A leucine near the start of a short helix sits at the heart of this site, flanked by a proline and a phenylalanine, with a methionine one turn along. Nearby, a loop runs into a strand carrying an isoleucine and lysines. The surface belongs to a ubiquinone-binding protein from Candidatus Mesenet, and the starting design was a helical minibinder of 93 residues. Every structure and outcome below was predicted by computer, and none was measured in the lab.

Target sequence: MIYRYEDESPLNLAVHKLFEVIISIEKYPEFIPWCAAVNIVRKSHCKIIADVIASFKGIKGKYTCEVTFNLPSIQQNCLIEVRAVQGLFKYLHNVWELTPQDENRTIVKFFIEFEFKSPLFQKMFGIAYKHAQKKIISAFKKRIYLLT

Starting binder: NDNFDKEEVFELFVGSAEILMKRMFAGASEEEFEEFLEEFREAYAEVVFEKGTKEGLRKELELVKEFVKENDFTPRERRELERIFRRLERVLA

Structure prediction before any mutation:
Amino acid sequence: MIYRYEDESPLNLAVHKLFEVIISIEKYPEFIPWCAAVNIVRKSHCKIIADVIASFKGIKGKYTCEVTFNLPSIQQNCLIEVRAVQGLFKYLHNVWELTPQDENRTIVKFFIEFEFKSPLFQKMFGIAYKHAQKKIISAFKKRIYLLT
Amino acid sequence: NDNFDKEEVFELFVGSAEILMKRMFAGASEEEFEEFLEEFREAYAEVVFEKGTKEGLRKELELVKEFVKENDFTPRERRELERIFRRLERVLA
């Protein structure tokens, strides 16, 4: 079973500022509850490769992700895509779509979908995920407001 | 052709999951934890009884063993996990 979540929120924030928060993945351990560490392995034009350690109550899981994106502008949507390429996940796909409404307002669409390689982990972490997914989105919203 | 004791395999994998879940849900009451464990049992039953093959469950065992190796457990937890893994290896041989 694949776990899936999506959300759409209007924010009173310029698309460039929102993009900076989302793309600064090395800062995620500061505010994302289950993100213990992020190490940038490689960075190139509109692509980031990073090693991530997720931790929940001392239980750690590791994966490598690829982040691809286009740069934000007021004339077009910004897409930020994250895919797991190695580690715990059989499949992980996360998408941020930032749609500028004007210079100070952006509609944010968030999508995440994942499946672990181990069915045992899939069922076990699925229970934890059901209770945690709202906290992840809330953490991003709080971070965004604190940085404005 | 998948002739193995599926009930024993299920309970052994549930035993390993319970050890992990006790750490993941350490703040839960005893009653809340039992509810989470029962939810896990219901969700995992399909994996073993409906879709389980000996080869597929061997692969799962190796994934769980690697995960346990990369995490810190108490000596008591590690001994119990190793006991579970040895029994699973025999049943899934």
């Amino acid at each position: 079973m694949i776990y899936r979540y999506e959300d759409e929120s209007p924010l009173n924030l310029a698309v460039h500022k929102l993009f900076e928060v989302i793309i600064s993945i090395e800062k995620y351990p500061e505010f994302i509850p289950w993100c213990a560490a992020v190490n940038i392995v490689r960075k190139s034009h509109c692509k980031i490769i990073a090693d991530v350690i997720a931790s929940f109550k001392g239980i750690k899981g590791k994966y490598t992700c690829e982040v691809t994106f286009n740069l934000p502008s007021i004339q077009q949507n910004c897409l930020i895509e994250v895919r797991a390429v190695q580690g715990l996940f059989k499949y992980l796909h996360n998408v941020w779509e930032l749609t500028p409404q004007d210079e100070n307002r952006t509609i944010v669409k968030f999508f995440i979908e994942f499946e672990f390689k181990s069915p045992l982990f899939q069922k076990m972490f699925g229970i934890a995920y059901k209770h945690a997914q709202k906290k992840i989105i809330s953490a991003f919203k709080k971070r965004i407001y604190l940085l404005t | 052709n998948d002739n193995f004791d599926k009930e024993e395999v299920f309970e052994l994998f549930v035993g390993s999951a319970e050890i992990l879940m006790k750490r993941m849900f350490a703040g839960a009451s005893e009653e809340e934890f039992e509810e989470f464990l029962e939810e896990f049992r219901e969700a995992y039953a399909e994996v073993v009884f409906e879709k389980g093959t000996k080869e597929g469950l061997r692969k799962e065992l190796e994934l769980v063993k690697e995960f346990v190796k990369e995490n810190d457990f108490t000596p008591r937890e590690r001994r119990e996990l190793e006991r579970i893994f040895r029994r699973l290896e025999r049943v899934l041989a």

The central leucine is the target's L120. In each round, substitutions were made in the running best, initially the starting design, and the variant was compared with it.

## Round 1: F67L

F67, on the binder's third helix, lay against the target's I59, K60, L88 and F121. Replacing it with leucine was expected to enhance affinity, and the variant became the running best.

L67 kept I59 and F121 but let go of K60 and L88. Elsewhere, the binder's M24 traded the target's F56 and F125 for I59, and its R23 lost a backbone hydrogen bond. A smaller side chain that is still hydrophobic may have settled more comfortably between the target's strand and helix.

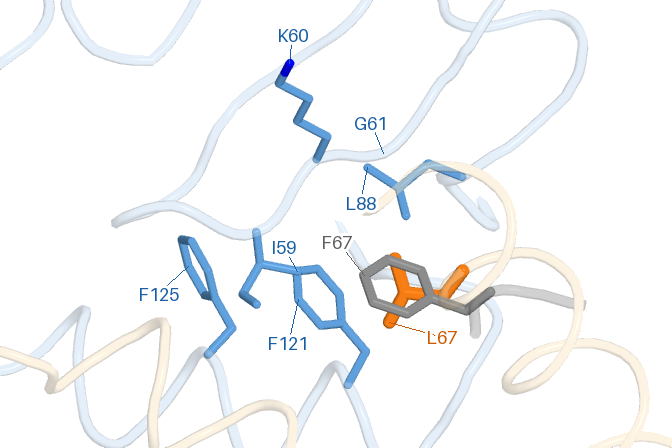
F67L near the target's I59, K60, L88 and F121, with the old side chain in gray, the new one in orange and target residues in blue. Throughout, dashed lines are the polar contacts of just the one model drawn; the text follows the consensus of the predictions, so the two can differ.

## Round 2: F40Y+Y44Q

Both positions lie on the binder's second helix. F40 touched the target's L120, K123, M124 and I127, while Y44 covered P119 and L120. Together, the substitutions were expected to reduce affinity sharply, and they were dropped.

The binder shifted its pose. Y40 met P119, L120 and K123, Q44 only grazed P119, and the binder's F13 and A17 came away from L120. Adding polarity to a hydrophobic patch probably loosened it, though either substitution could have been responsible.

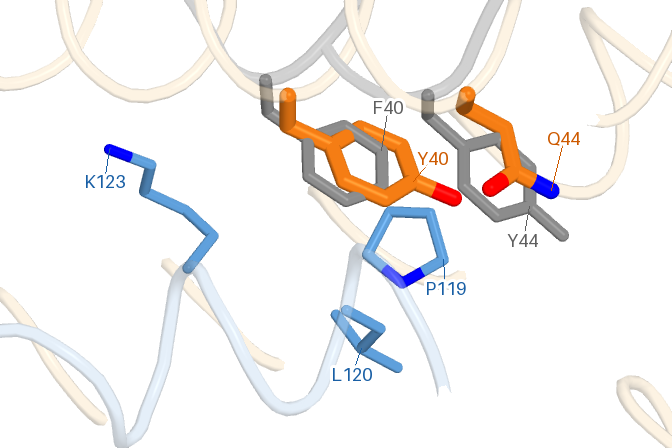
F40Y+Y44Q beside the target's P119, L120 and K123, with the old binder laid onto the new pose.

## Round 3: M24E

From the binder's first helix, M24 reached the target's K57, I59, M124 and A128. Glutamate here was expected to reduce affinity, so methionine stayed.

E24 retained only K57, and the neighboring F25 lost the target's I127 and A128. A carboxylate can sit happily near a lysine, but it was probably a poor stand-in for a nonpolar chain spanning I59 and M124.

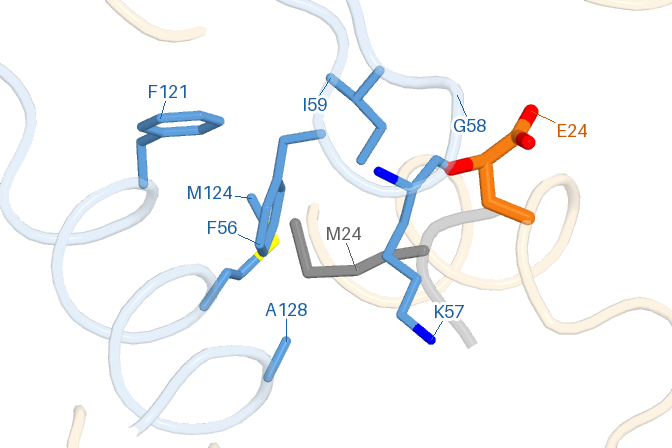
M24E among the target's K57, I59, M124 and A128.

## Round 4: F36K

F36, on the binder's second helix, rested on the target's I127 at the edge of the interface. The switch to lysine was expected to enhance affinity and was carried forward.

K36 still touched I127, so the contacts offer little explanation. Lysine may simply suit a partly exposed position, where its carbon chain can lie against an isoleucine while its charged tip stays in water.

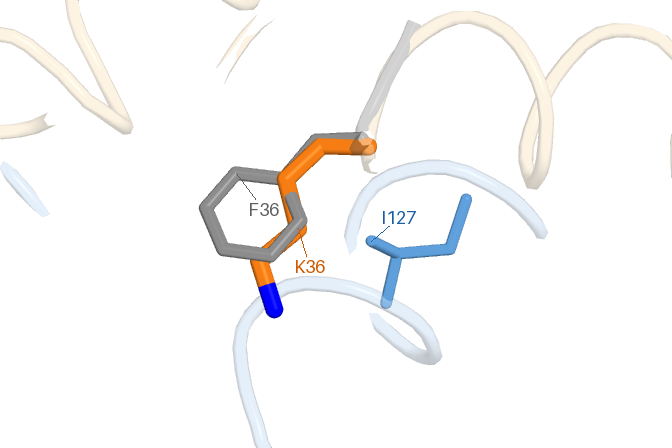
F36K next to the target's I127.

## Round 5: K36D

The newly placed K36, still against the target's I127, was changed to aspartate. The expected effect was reduced affinity, and the running best kept its lysine.

D36 touched I127 too, and no other contacts changed. The cause may lie within the binder: aspartate favors helices less than lysine does, and it added negative charge to a stretch already rich in glutamate.

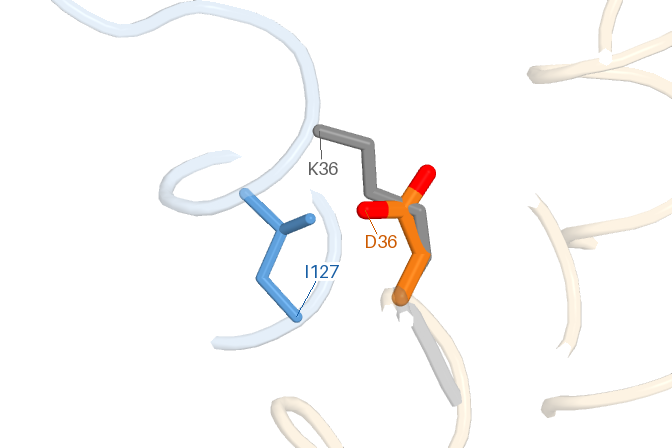
K36D next to the target's I127.

## Round 6: F25H+L81F

The binder's F25, on the first helix, contacted the target's I127 and A128, while L81, on the fourth, had no lasting contact with the target. This pair was expected to enhance affinity, and both substitutions entered the running best.

H25 merely brushed the target's K57, and F81 stayed clear of the interface. The binder's K36, E39 and F40 all left I127, while its R23 gained G58, M24 gained F125 and L63 gained F121. The binder may have seated itself better toward the target's loop and phenylalanines, but neither substitution was tested alone, so the credit cannot be assigned.

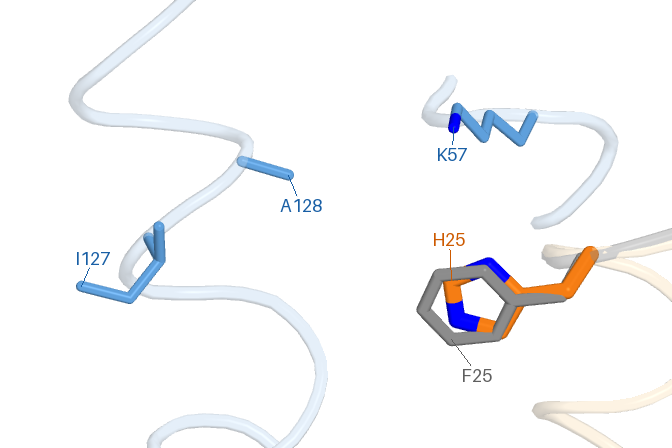
F25H with the target's K57, I127 and A128.

## Round 7: L20Y

L20, on the binder's first helix, leaned on the target's M124. With tyrosine in its place, the prediction was for reduced affinity, and the variant was set aside.

Y20 kept M124 and reached I59 as well. However, the contacts with the target's G58, F125 and F121 gained in the previous round were lost. The larger ring may have acted as a wedge, making a new contact at its neighbors' expense.

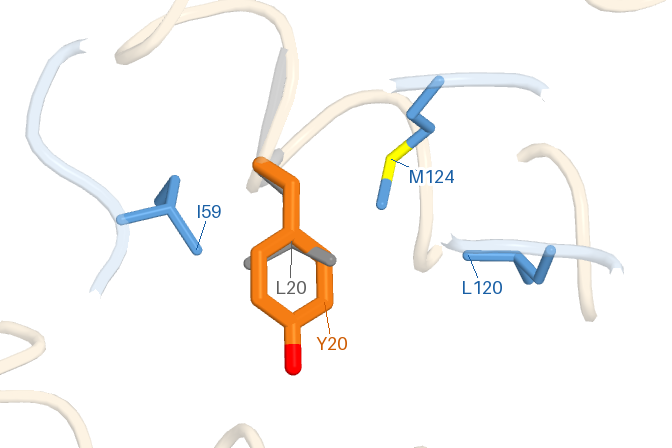
L20Y near the target's I59, L120 and M124.

## Round 8: Y44K+L67E

The binder's Y44 covered the target's P119 and L120, and its L67 now nestled against I59, F121 and F125. Making both positions charged was expected to reduce affinity greatly, and neither change was kept.

The variant could not be placed on the target with confidence, leaving no reliable contacts to read. Burying charges against these nonpolar surfaces would plausibly be costly, although the share of each substitution is unknown.

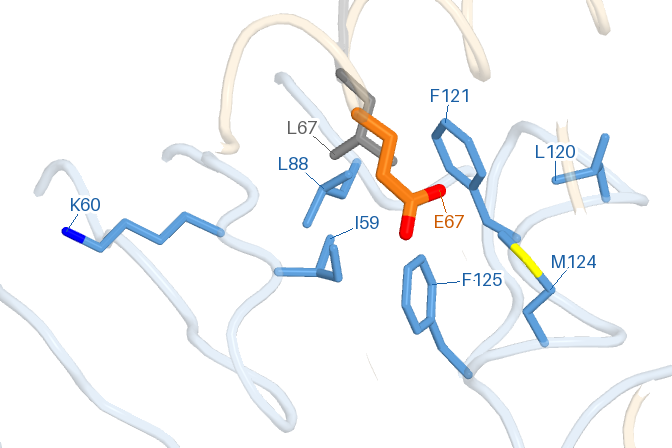
L67E near the target's I59, F121 and F125, with the variant laid onto the earlier design's pose.

## Round 9: F13I

F13, on the binder's first helix, was one of the residues surrounding the target's L120. Isoleucine was expected to leave affinity about the same, and the running best did not change.

I13 made only glancing contact with L120, and the binder's E70 lost the target's K62. Close packing from position 13 apparently contributed little, perhaps because other binder residues already enclosed L120.

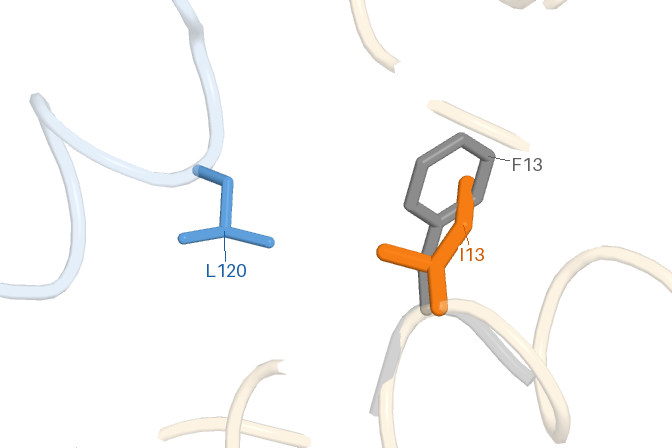
F13I beside the target's L120.

## Round 10: Y44M+L63A

The binder's Y44 sat over the target's P119 and L120, while L63, on the third helix, touched K117, S118 and F121. A large reduction in affinity was expected from this combination, which was discarded.

M44 made no consistent contact, and A63 kept K117 and F121 but lost S118. The binder's first helix also gave ground, with F13 and A17 leaving L120 and M21 leaving M124. Shrinking side chains on both sides of the start of the target's helix probably left it poorly supported.

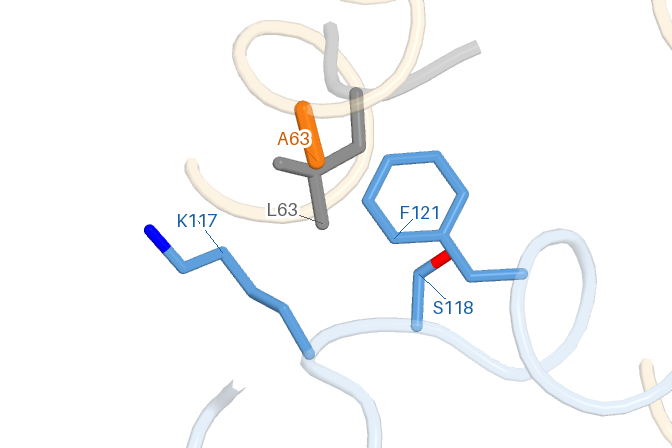
L63A near the target's K117, S118 and F121.

## Round 11: F13Y

The binder's F13, lying against the target's L120, was changed to tyrosine. No appreciable change in affinity was expected, and phenylalanine remained.

Y13 preserved the L120 contact and disturbed no others. Taken with the isoleucine result, this suggests a tolerant position that accepts bulky side chains of different shapes.

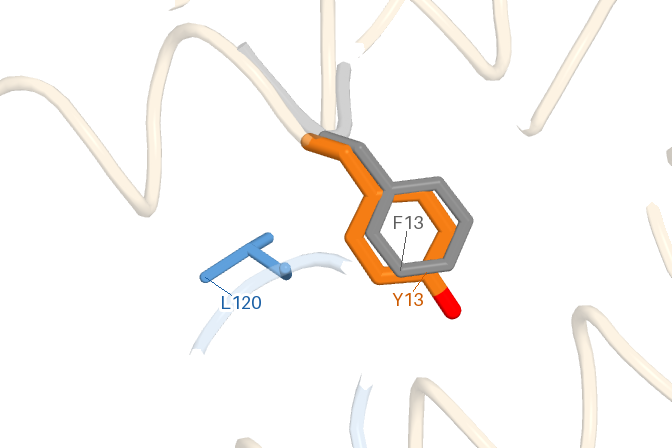
F13Y beside the target's L120.

## Round 12: Y44M+E70W

The substitution of Y44, the binder's cover for the target's P119 and L120, was paired here with one at E70, a third-helix residue touching the target's K62. The variant was expected to reduce affinity and was not carried forward.

M44 held L120 but not P119, while W70 spread across I53 and K62. As in round 10, the binder's A17 left L120 and its M21 left M124. That repetition points toward the loss of the tyrosine ring as a cause, though Y44M was never tested alone.

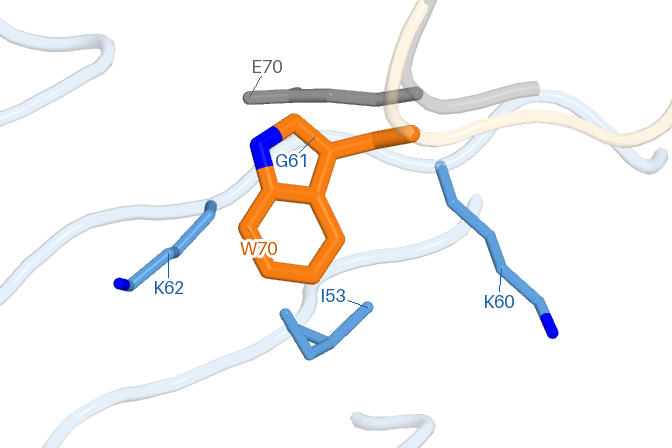
E70W near the target's I53, K60, G61 and K62.

## Round 13: M24I

In the running best, the binder's M24 touched the target's K57, I59, M124 and F125. Isoleucine was expected to reduce affinity, so methionine was retained.

I24 kept I59 and F125 but lost K57 and M124, and the binder's L63 and L67 slipped off F121 and F125, respectively. Since both glutamate and isoleucine fell short, the position probably needs hydrophobic character together with the reach of a flexible, unbranched chain.

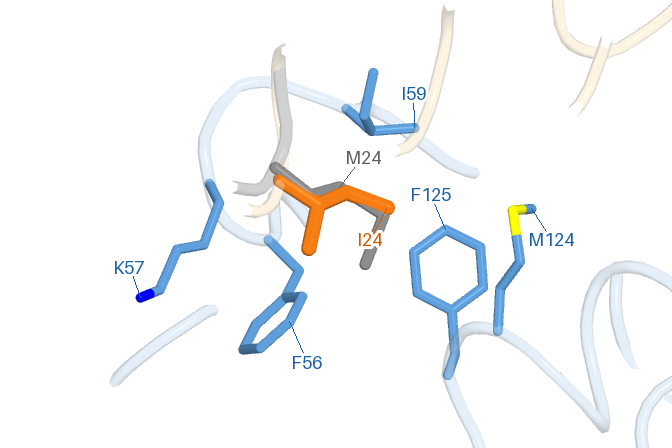
M24I among the target's K57, I59, M124 and F125.

## Round 14: E60K+L67K

The binder's E60, on the third helix, hydrogen bonded to the target's S118 and to the backbone of L120. Its L67 lay against I59, F121 and F125. Lysines at both positions were expected to reduce affinity severely and were rejected.

No trustworthy pose emerged. A glutamate can accept hydrogen bonds from the exposed backbone amides at the start of a helix, which lysine's side chain cannot do. K67 would also have brought a charge to a hydrophobic patch. Either effect, or both, could account for the result.

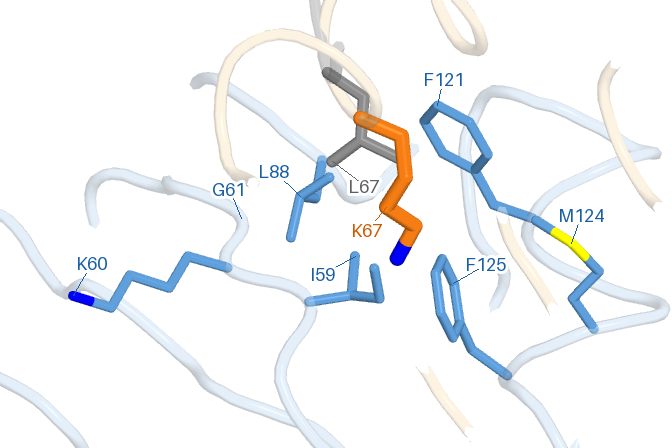
L67K near the target's I59, F121 and F125, with the variant laid onto the earlier design's pose.

## Round 15: N71Q

N71, in the loop after the binder's third helix, touched the target's I59 and K60 and hydrogen bonded to the K60 backbone. Lengthening it to glutamine was expected to reduce affinity, and asparagine stayed.

Q71 kept all those interactions, and the binder's E70 even gained a salt bridge with the target's K62. But the binder's L63 lost F121 and its L67 lost F125. Holding the same hydrogen bond with a longer side chain may have nudged the third helix away from these rings.

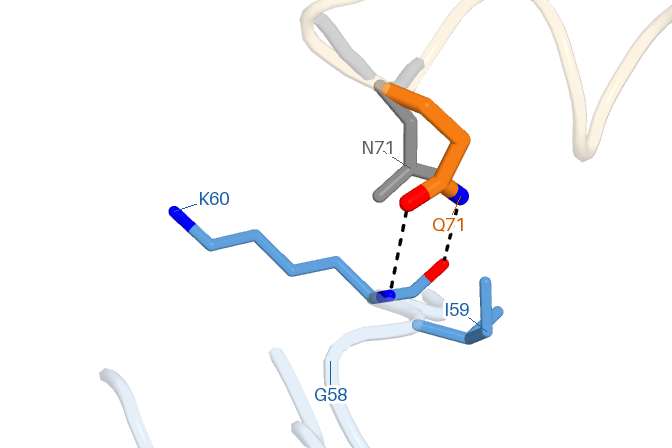
N71Q alongside the target's G58, I59 and K60.

## Round 16: M24S+E70R

The binder's M24 spanned the target's K57, I59, M124 and F125, and its E70 touched K62. These substitutions were expected to reduce affinity by a wide margin, leaving the running best unchanged.

S24 only skimmed K57, I59 and M124. R70 lay along K60, G61 and K62, placing its positive charge close to that of K62, and the binder's F13, A17 and M21 lost their hold on the target's helix. Lost packing and charge repulsion are both plausible causes, and this variant could not separate them.

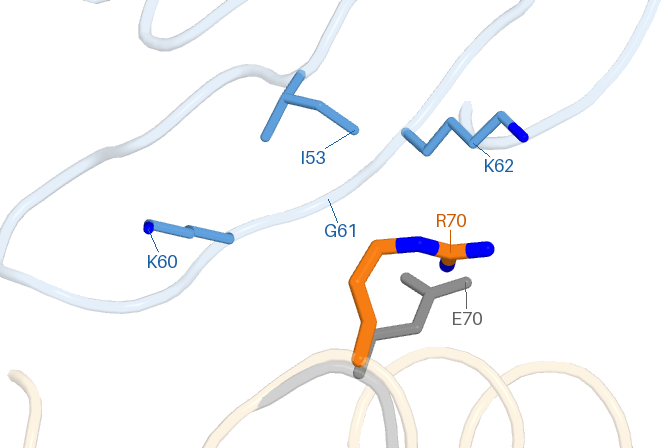
E70R near the target's I53, K60, G61 and K62.

## What the target wants

The best design overall came from round 6 and carried F25H+F36K+L67L's companion changes in full: F25H+F36K+F67L+L81F. It had a confidently modelled interface and was expected to enhance affinity greatly over the start.

Final binder: NDNFDKEEVFELFVGSAEILMKRMHAGASEEEFEEKLEEFREAYAEVVFEKGTKEGLRKELELVKELVKENDFTPRERREFERIFRRLERVLA

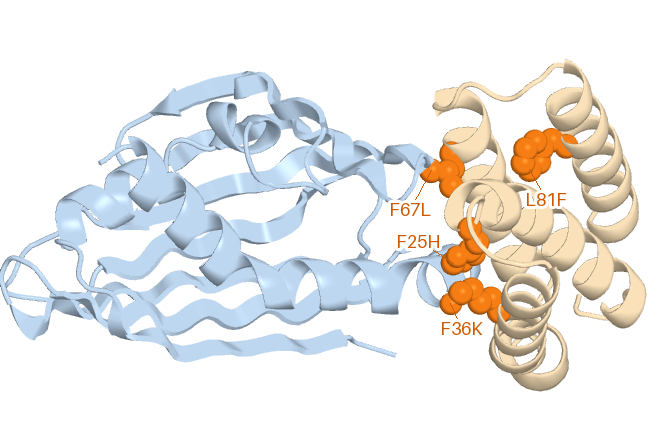
The whole final complex, with the target in pale blue, the binder in pale orange and the side chains that differ from the start as orange spheres.

The predictions favor a close hydrophobic fit around the target's P119, L120, F121, M124 and F125, extending to I59. On the binder, that means a long, flexible methionine at 24, leucine rather than a larger ring at 20 and 67, and probably aromatic residues at 40 and 44 with leucine at 63, although those last three were only changed in pairs.

Polar binder residues complete the fit: a glutamate at 60 to meet the target's S118 and L120 backbone, also never tested alone, and a short asparagine at 71 for the K60 backbone. At the margins, position 36 favored lysine over phenylalanine or aspartate, position 13 tolerated isoleucine and tyrosine, and contact with the target's I127 appeared dispensable.

The predictions argue against charged or small polar side chains in the hydrophobic center, and possibly against a positive charge facing the target's K62. They also discourage extra bulk or length that pulls the binder's neighboring residues off the target's F121 and F125.